The target was a DUF2716 domain-containing protein from Metabacillus indicus.

Target sequence: MSNWIELSSKEDKELYKKIYKKLKFKPSTVEFPSFVVPSPFISYDISHCLVDMSQFESLNSDLKNKTLHNLKEVTKKDEFIYGFDWNHASYWVNPHLDFPKTECNEWLVPVFPDGDYYFFLQENLDWGILGHPWEKSITIFGPDLLQAFKNVSPSLFWKVLRKG

Starting nanobody, numbered sequentially along the chain: QVQLVESGGGLVQPGGSLRLSCAASGFTVFEYSTAWFRQAPGKEREGVSWLRGFSGTTTYVDSVKDRFTISRHNANNTVYLQMNMLKPEDTAIYYCAARPGRYISSNPDKYAYWGQGTQVTVSS

Computed backbone of the complex, before any changes:
Amino acid sequence: MSNWIELSSKEDKELYKKIYKKLKFKPSTVEFPSFVVPSPFISYDISHCLVDMSQFESLNSDLKNKTLHNLKEVTKKDEFIYGFDWNHASYWVNPHLDFPKTECNEWLVPVFPDGDYYFFLQENLDWGILGHPWEKSITIFGPDLLQAFKNVSPSLFWKVLRKG
Amino acid sequence: QVQLVESGGGLVQPGGSLRLSCAASGFTVFEYSTAWFRQAPGKEREGVSWLRGFSGTTTYVDSVKDRFTISRHNANNTVYLQMNMLKPEDTAIYYCAARPGRYISSNPDKYAYWGQGTQVTVSS
């Protein structure tokens, strides 16, 4: 079964409507957090990862592995979620299926928000992960996903920016 | 304003070498991930080599590993692709691409800035 299936034009428009309406998404380089998520949530400041250049590869790998683990914990085996890349192609992703191998060893939408907004969202936006490239933060919302990240926490998630 | 200008393409015999240059302006190459893509006639544009912003970690597709070397050079703000042991299958237009930050991707759509391309032809 294929994984990381590019959204059709119709599906992409529908996802944008959901994000702008349900998350009140207002992209900004100066006004944060640029979205509103339901409680409970935690936003982590990840700017410290950008200071020590020698640690990025290790921290990014840890983030990816633990995020995949936690996404598996909160999804059914046949469940597809959104991998959203603002202003680029977005995808249906099943955490339980093999990810396509790429020559550069990166996901088609990364978790680490360097240079753009990257979101992973349950189909109805009941939970998700929101990467903000200018605030340099990652927000987790939804009670089950929050619990998964508390149980298996990426190393770079040690500085809380806000919670609710 | 970011700008990329490629040079160094040409006609070369199998087994030969070429060095492609990608001169950047409007940003420092240190803070951007850069990549070389190539496109053969009738084929999709494909990634060849990547250099991660900041750390400078390099990655290559298997077909060019040990033959091609991507490098980032100091204050002259230029990225190079040294191509050795060239084969006819390396014939393509080669493009330099860049995006802010550390993320690298095999998907050309993830890169904000592109050079005009330089033709490399490997032929007897």

All structures and outcomes described here were predicted rather than measured, and real binding may differ.

The first step introduced I104L/S105W into the binder's CDR3. Ile104 had rested against target Cys104 and Glu106, while Ser105 had only grazed Cys104. Given these replacements, the binder was predicted to bind about as well as before. Trp105 reached target Glu106, Leu108 and Pro110, but Leu104 lost Glu106 and CDR2 gave up some packing, so the changes may have cancelled. The starting design remained the running best.

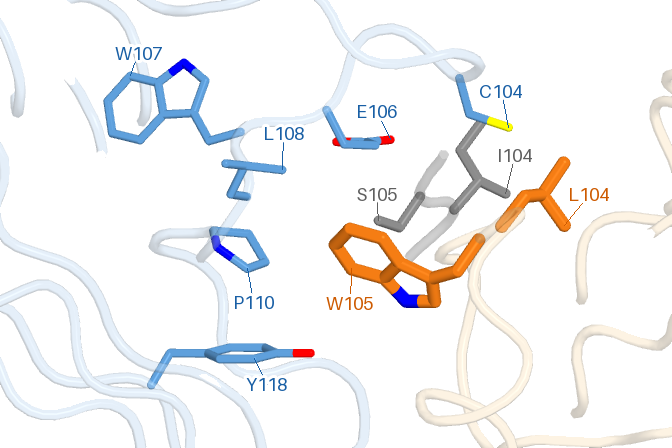
I104L/S105W, with old side chains in gray, new ones in orange and target residues, including Cys104, Glu106 and Pro110, in blue. Dashes in these pictures mark polar contacts in a single prediction; the text goes by what most predictions agree on, which may be fewer bonds.

R102Y replaced a CDR3 arginine that had contacted target Leu50 and Phe56 and formed a salt bridge with Asp114. With it in place, the binder was expected to outbind the running best. Tyr102 lay against Phe56 and Glu57 of a target helix, hydrogen-bonded to Glu57 and kept the backbone bond to Asp114. Binder Arg99 took over the salt bridge, so the ring apparently added helix contacts without sacrificing the charge pair. R102Y was carried forward.

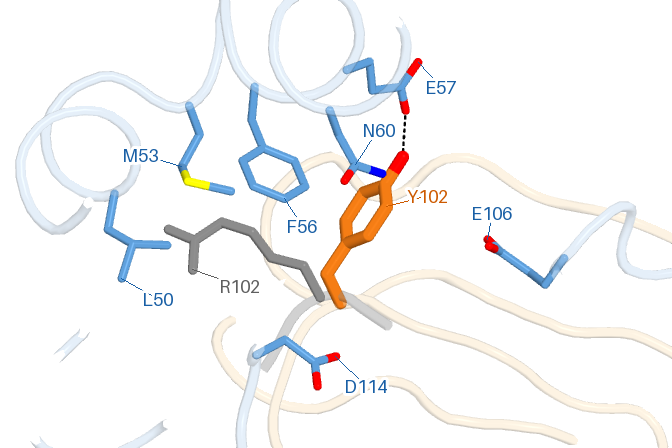
R102Y beside target Phe56, Glu57 and Asp114.

Y103H altered the neighbouring tyrosine, which had hydrogen-bonded to target Asn60 and nestled among Glu106, Pro110, Phe112, Asp114 and Tyr118. Engineered into the running best, it preserved predicted binding and was not retained. His103 still met target Pro110 and Phe112 and hydrogen-bonded to Glu106, although binder Arg99 lost its salt bridge. A smaller polar ring seemed an adequate substitute.

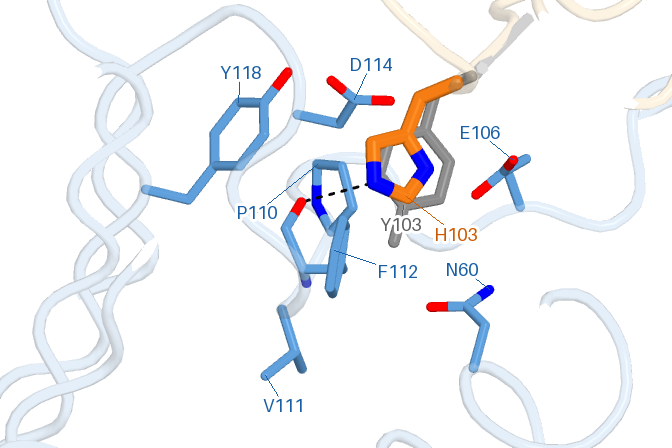
Y103H among target Glu106, Pro110 and Phe112.

Y103W/K110S changed the same tyrosine along with CDR3 Lys110, which had formed a salt bridge with target Asp85 and touched His88. The prediction was a far poorer binder than the running best. It could not be placed reliably on the target, so new contacts were unknown. Crowding by the larger indole, loss of the charge pair, or both could have been responsible.

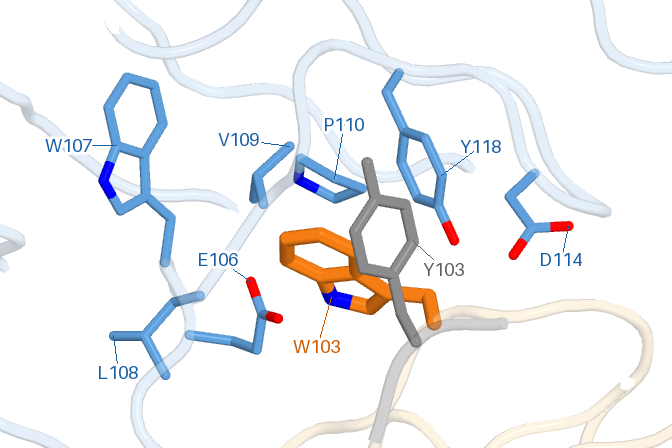
Y103W near target Glu106, Pro110 and Tyr118.

R52E/G101H involved CDR2 Arg52, the salt-bridge partner of target Glu106, and CDR3 Gly101, which had brushed target Asp114. Given this pair, the binder was predicted to bind far worse, and its position became uncertain. A carboxylate facing Glu106 would plausibly turn attraction into repulsion, though the histidine may also have strained the loop.

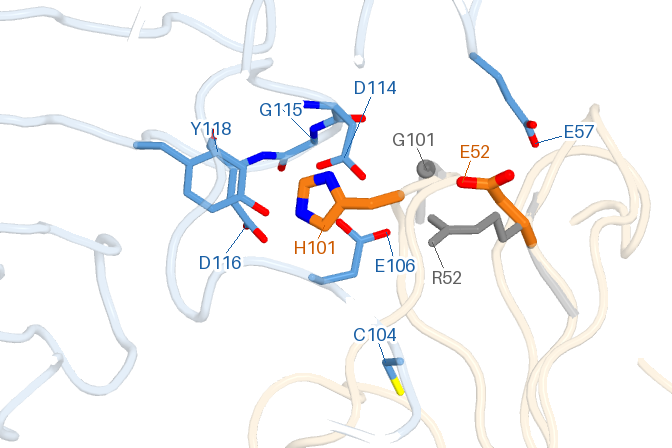
R52E/G101H laid onto the earlier design's pose, near target Glu106 and Asp114.

R52L/F54W exchanged that arginine again, together with CDR2 Phe54, which had leaned on target Met53. With both in place, the binder was expected to fall far short of the running best, and no dependable complex emerged. Leucine, like glutamate, could not pair with target Glu106, which suggested a need for the positive charge, although Arg52 was never replaced alone.

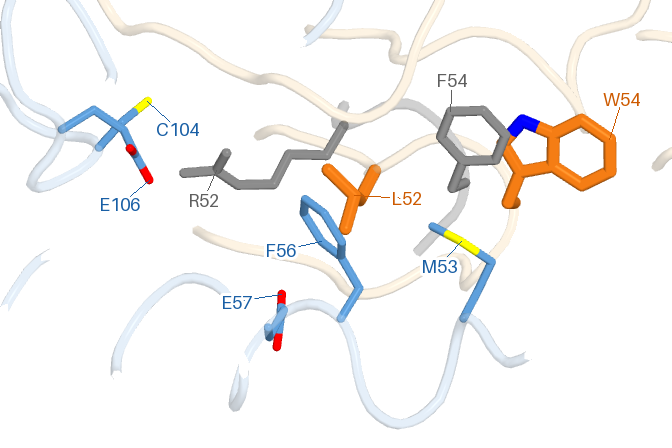
R52L/F54W beside target Met53, Glu57 and Glu106.

The next step, F54L/T57N, addressed CDR2 where Phe54 met target Met53 and Thr57 hydrogen-bonded to target Glu57. Built into the running best, the pair left computed binding about the same and was set aside. Leu54 and Asn57 reproduced those two contacts, probably because each kept the hydrophobic or polar character of its predecessor.

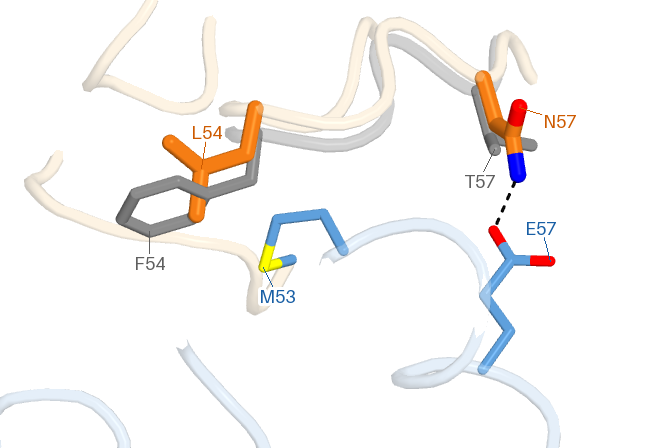
F54L/T57N against target Met53 and Glu57.

K110E reversed the charge of the binder lysine that lay against target Asp85 and His88. The predicted result was a much poorer binder, with no trustworthy bound arrangement. As a single replacement, it showed that this position mattered in itself, most likely because a salt bridge gave way to two repelling carboxylates.

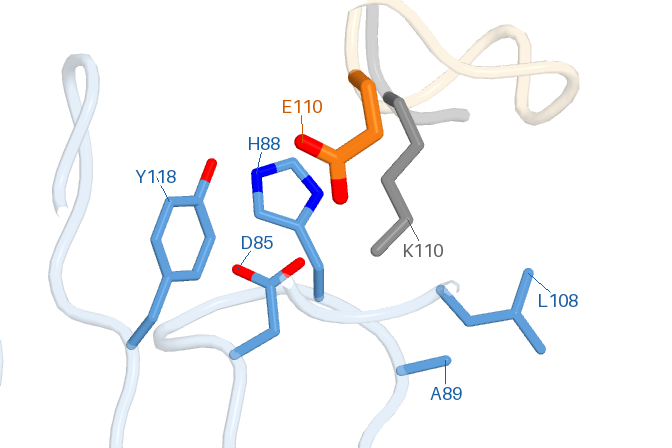
K110E near target Asp85 and His88.

F54I/D109E combined a change at the binder's contact with target Met53 and one at CDR3 Asp109, which had scarcely reached target His88. Given both, the binder was predicted to bind worse. Ile54 still met Met53 and Glu109 only skimmed target His88 and Ala89, while binder Lys110 lost its packing against His88. That loss may have contributed, but the contacts offered no full explanation.

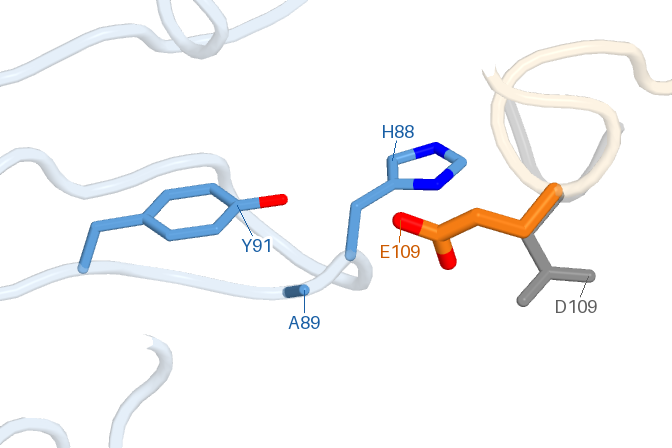
D109E beside target His88, Ala89 and Tyr91.

T57I/Y103K replaced the binder threonine bonded to target Glu57 and the tyrosine lodged by target Pro110 and Phe112. With these in place, the modelled binder greatly underperformed the running best and had no well-defined position. Isoleucine lacked the hydroxyl and lysine the flat ring, and either absence could have been costly.

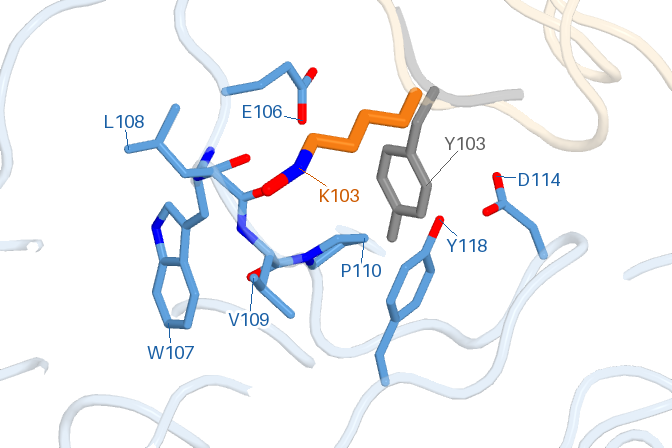
Y103K near target Glu106, Pro110 and Asp114.

Y102R/S106T restored arginine where binder Tyr102 had engaged target Phe56 and Glu57, and enlarged CDR3 Ser106, which had lightly touched target Thr102, Glu103 and Cys104. Introduced into the running best, the pair sharply loosened predicted binding and left the complex uncertain. Undoing the earlier gain presumably explained part of this, and threonine's branched side chain may have added to it.

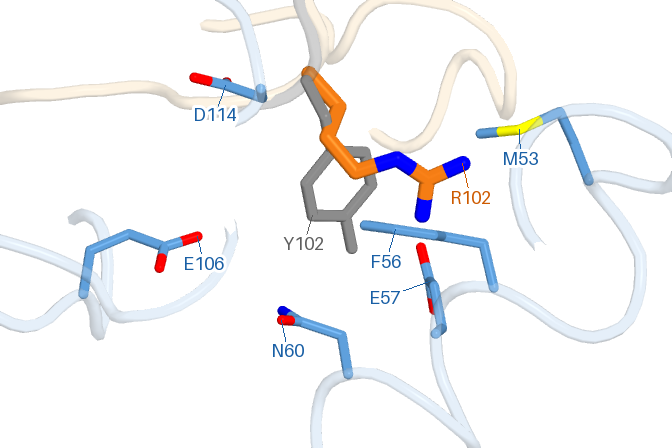
Y102R laid onto the earlier design's pose, beside target Phe56 and Glu57.

S55D/Y103R changed CDR2 Ser55, another hydrogen-bond partner of target Glu57, and the binder tyrosine next to target Pro110. The model indicated a far poorer binder, whose contacts could not be trusted. Asp55 might have repelled Glu57, and arginine might have fitted the tyrosine's site badly despite the acidic residues nearby.

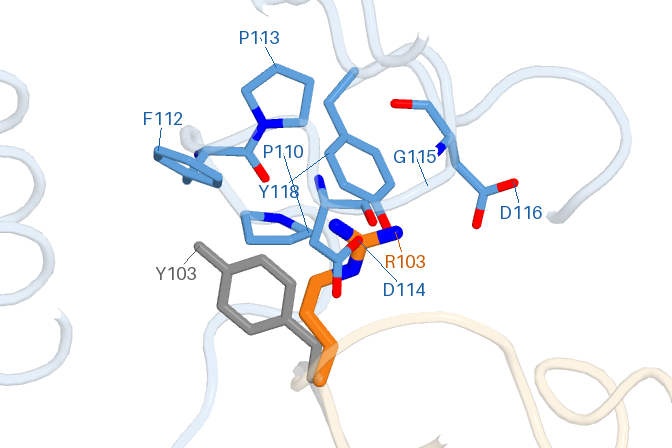
Y103R laid onto the earlier design's pose, near target Phe112, Asp114 and Asp116.

Y103T/I104L shortened that tyrosine and reshaped binder Ile104, which had rested on target Cys104. Given these replacements, the binder was expected to bind worse. Leu104 kept its contact, while Thr103 held target Pro110 and Asp114 but no longer reached Asn60, Glu106, Phe112 or Tyr118. Since I104L had been tolerated in the first step's pair, the missing ring seemed the likelier cause.

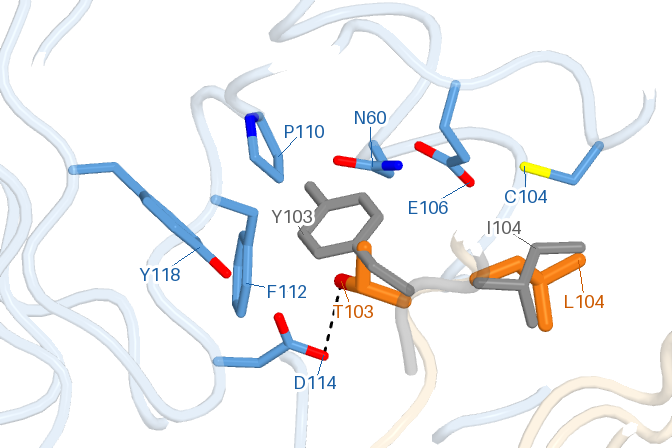
Y103T/I104L among target Cys104, Pro110 and Asp114.

G101F/Y103V put a ring on the binder glycine bordering target Asp114 and removed the one beside target Pro110 and Phe112. With both in place, the binder was predicted to underperform the running best. Phe101 gained packing against target Asp114, Gly115 and Trp134, whereas Val103 retained only Pro110 and Asp114. The added surface apparently did not compensate for an underfilled site.

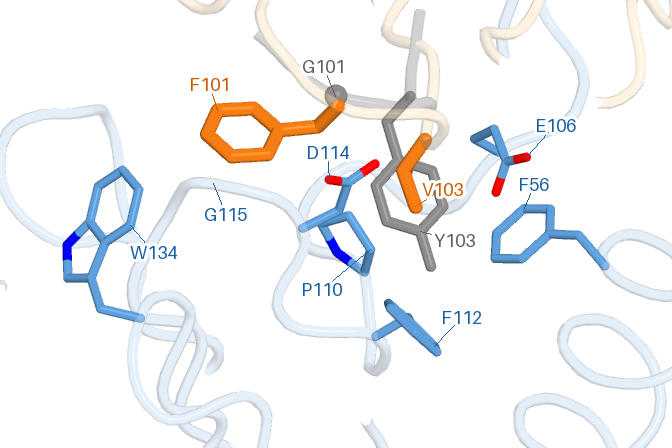
G101F/Y103V near target Pro110, Asp114, Gly115 and Trp134.

W50L/T57R altered CDR2 Trp50, which had covered target Glu103 and Cys104, and the threonine bonded to target Glu57. Engineered into the running best, the pair greatly weakened computed binding, and no credible placement was found. Leucine may have covered the target loop too sparsely, or arginine may have been too long for the threonine's place.

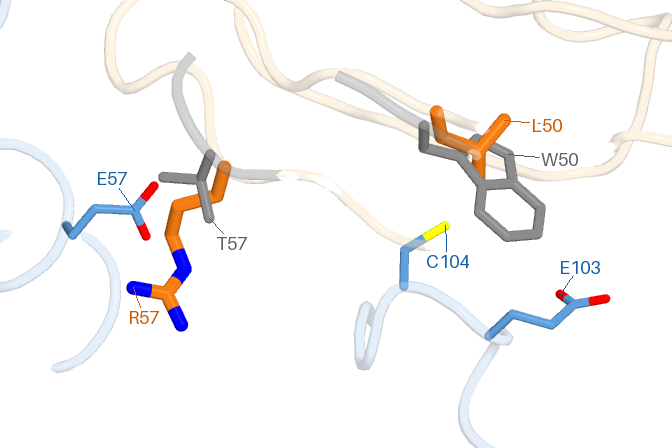
W50L/T57R beside target Glu57, Glu103 and Cys104.

Y102S/Y103I replaced the adjacent CDR3 tyrosines, which together had spanned the target from Phe56 and Glu57 to the loop around Pro110. The prediction was a far weaker binder without a reliable bound structure. Two smaller side chains probably could not supply the same packing and hydrogen bonds.

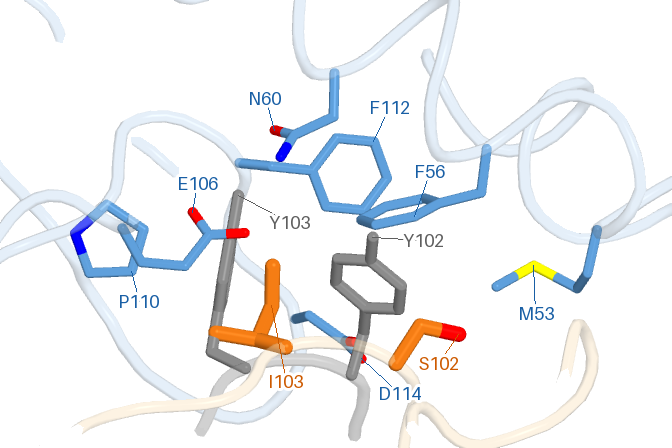
Y102S/Y103I near target Phe56, Pro110 and Phe112.

P100F/S106N changed two CDR3 residues with only marginal contacts, Pro100 near target Asp114 and Ser106 near target Thr102 to Cys104. Given this pair, the binder was predicted to bind far better. Phe100 pressed against target Asp114 and Asn106 hydrogen-bonded to target Glu103, while binder Tyr103 traded several contacts for bonds to the backbone of target Trp107 and Leu108. The larger side chains plausibly closed gaps, though neither could be credited alone. Both joined R102Y in the running best.

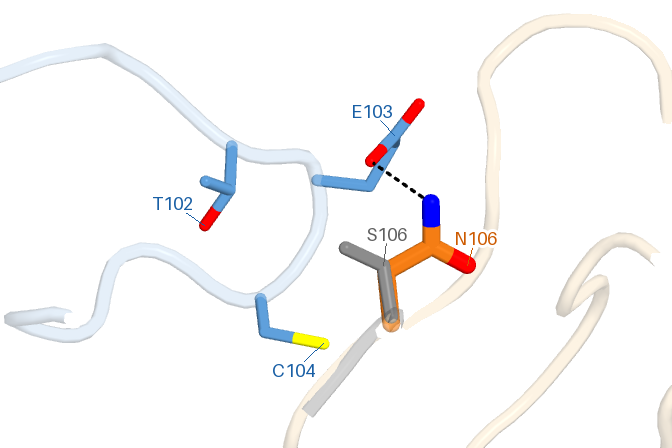
S106N beside target Thr102, Glu103 and Cys104.

W50Y/Y103H replaced binder Trp50, by then resting on target Cys104, and Tyr103, which lay against target Glu106 and Pro110. With both in place, the binder was expected to outbind the running best, and the pair was kept. Tyr50 retained Cys104 and hydrogen-bonded to target Glu103, as binder Asn106 gave up that partner for packing against Thr102. His103 bonded to target Glu106 and the Phe112 backbone and touched Pro110, Asp114 and Tyr118. Both rings seemed suited to packing while donating a hydrogen bond to a glutamate. Y103H alone had been neutral, which pointed toward Tyr50, but the intervening replacements left this uncertain.

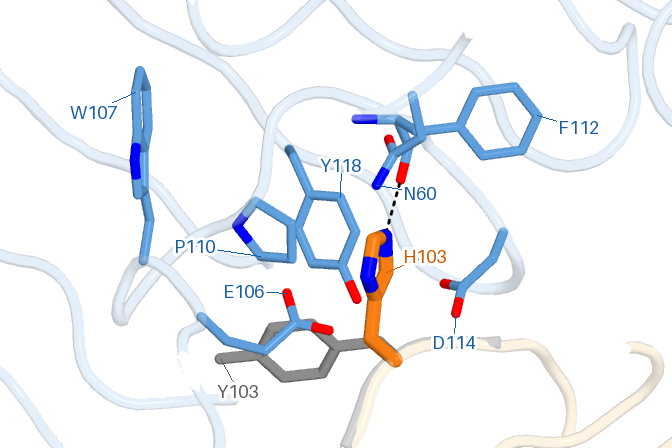
Y103H among target Glu106, Pro110, Phe112 and Tyr118.

The best design overall carried W50Y/P100F/R102Y/Y103H/S106N. Its interface was modelled with confidence, and it was predicted to bind far better than the starting nanobody.

Final sequence: QVQLVESGGGLVQPGGSLRLSCAASGFTVFEYSTAWFRQAPGKEREGVSYLRGFSGTTTYVDSVKDRFTISRHNANNTVYLQMNMLKPEDTAIYYCAARFGYHISNNPDKYAYWGQGTQVTVSS

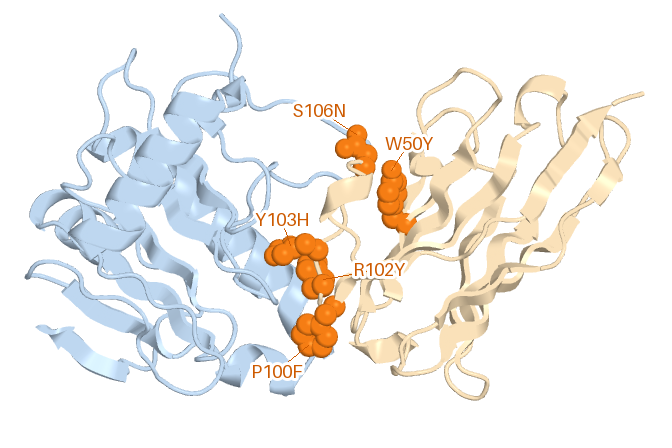
The final complex, with the target in pale blue, the binder in pale orange and side chains that differ from the start as orange spheres.

The predictions favored a binder centred on two polar rings in CDR3: tyrosine at 102 against target Phe56 and Glu57, and histidine or tyrosine at 103 among target Glu106, Pro110 and Asp114. Around them, the acidic surface was met by positive charges, with binder Arg52 paired to Glu106, Arg99 to Asp114 and Asp116, and Lys110 to Asp85. In CDR2 the preferred designs had an aromatic residue at 50, best of all tyrosine beside target Glu103, phenylalanine or leucine at 54 against target Met53, and small neutral hydrogen-bond donors at 55 and 57 for target Glu57. Phenylalanine at binder position 100 and asparagine at 106, introduced together where contact had been sparse, brought the largest predicted gain.

The predictions argued most directly against an acidic residue at binder position 110. On the less certain evidence of paired replacements, they also disfavored removing Arg52, giving up the rings at 50 or 102, and placing tryptophan, a long basic side chain or a small branched one at 103.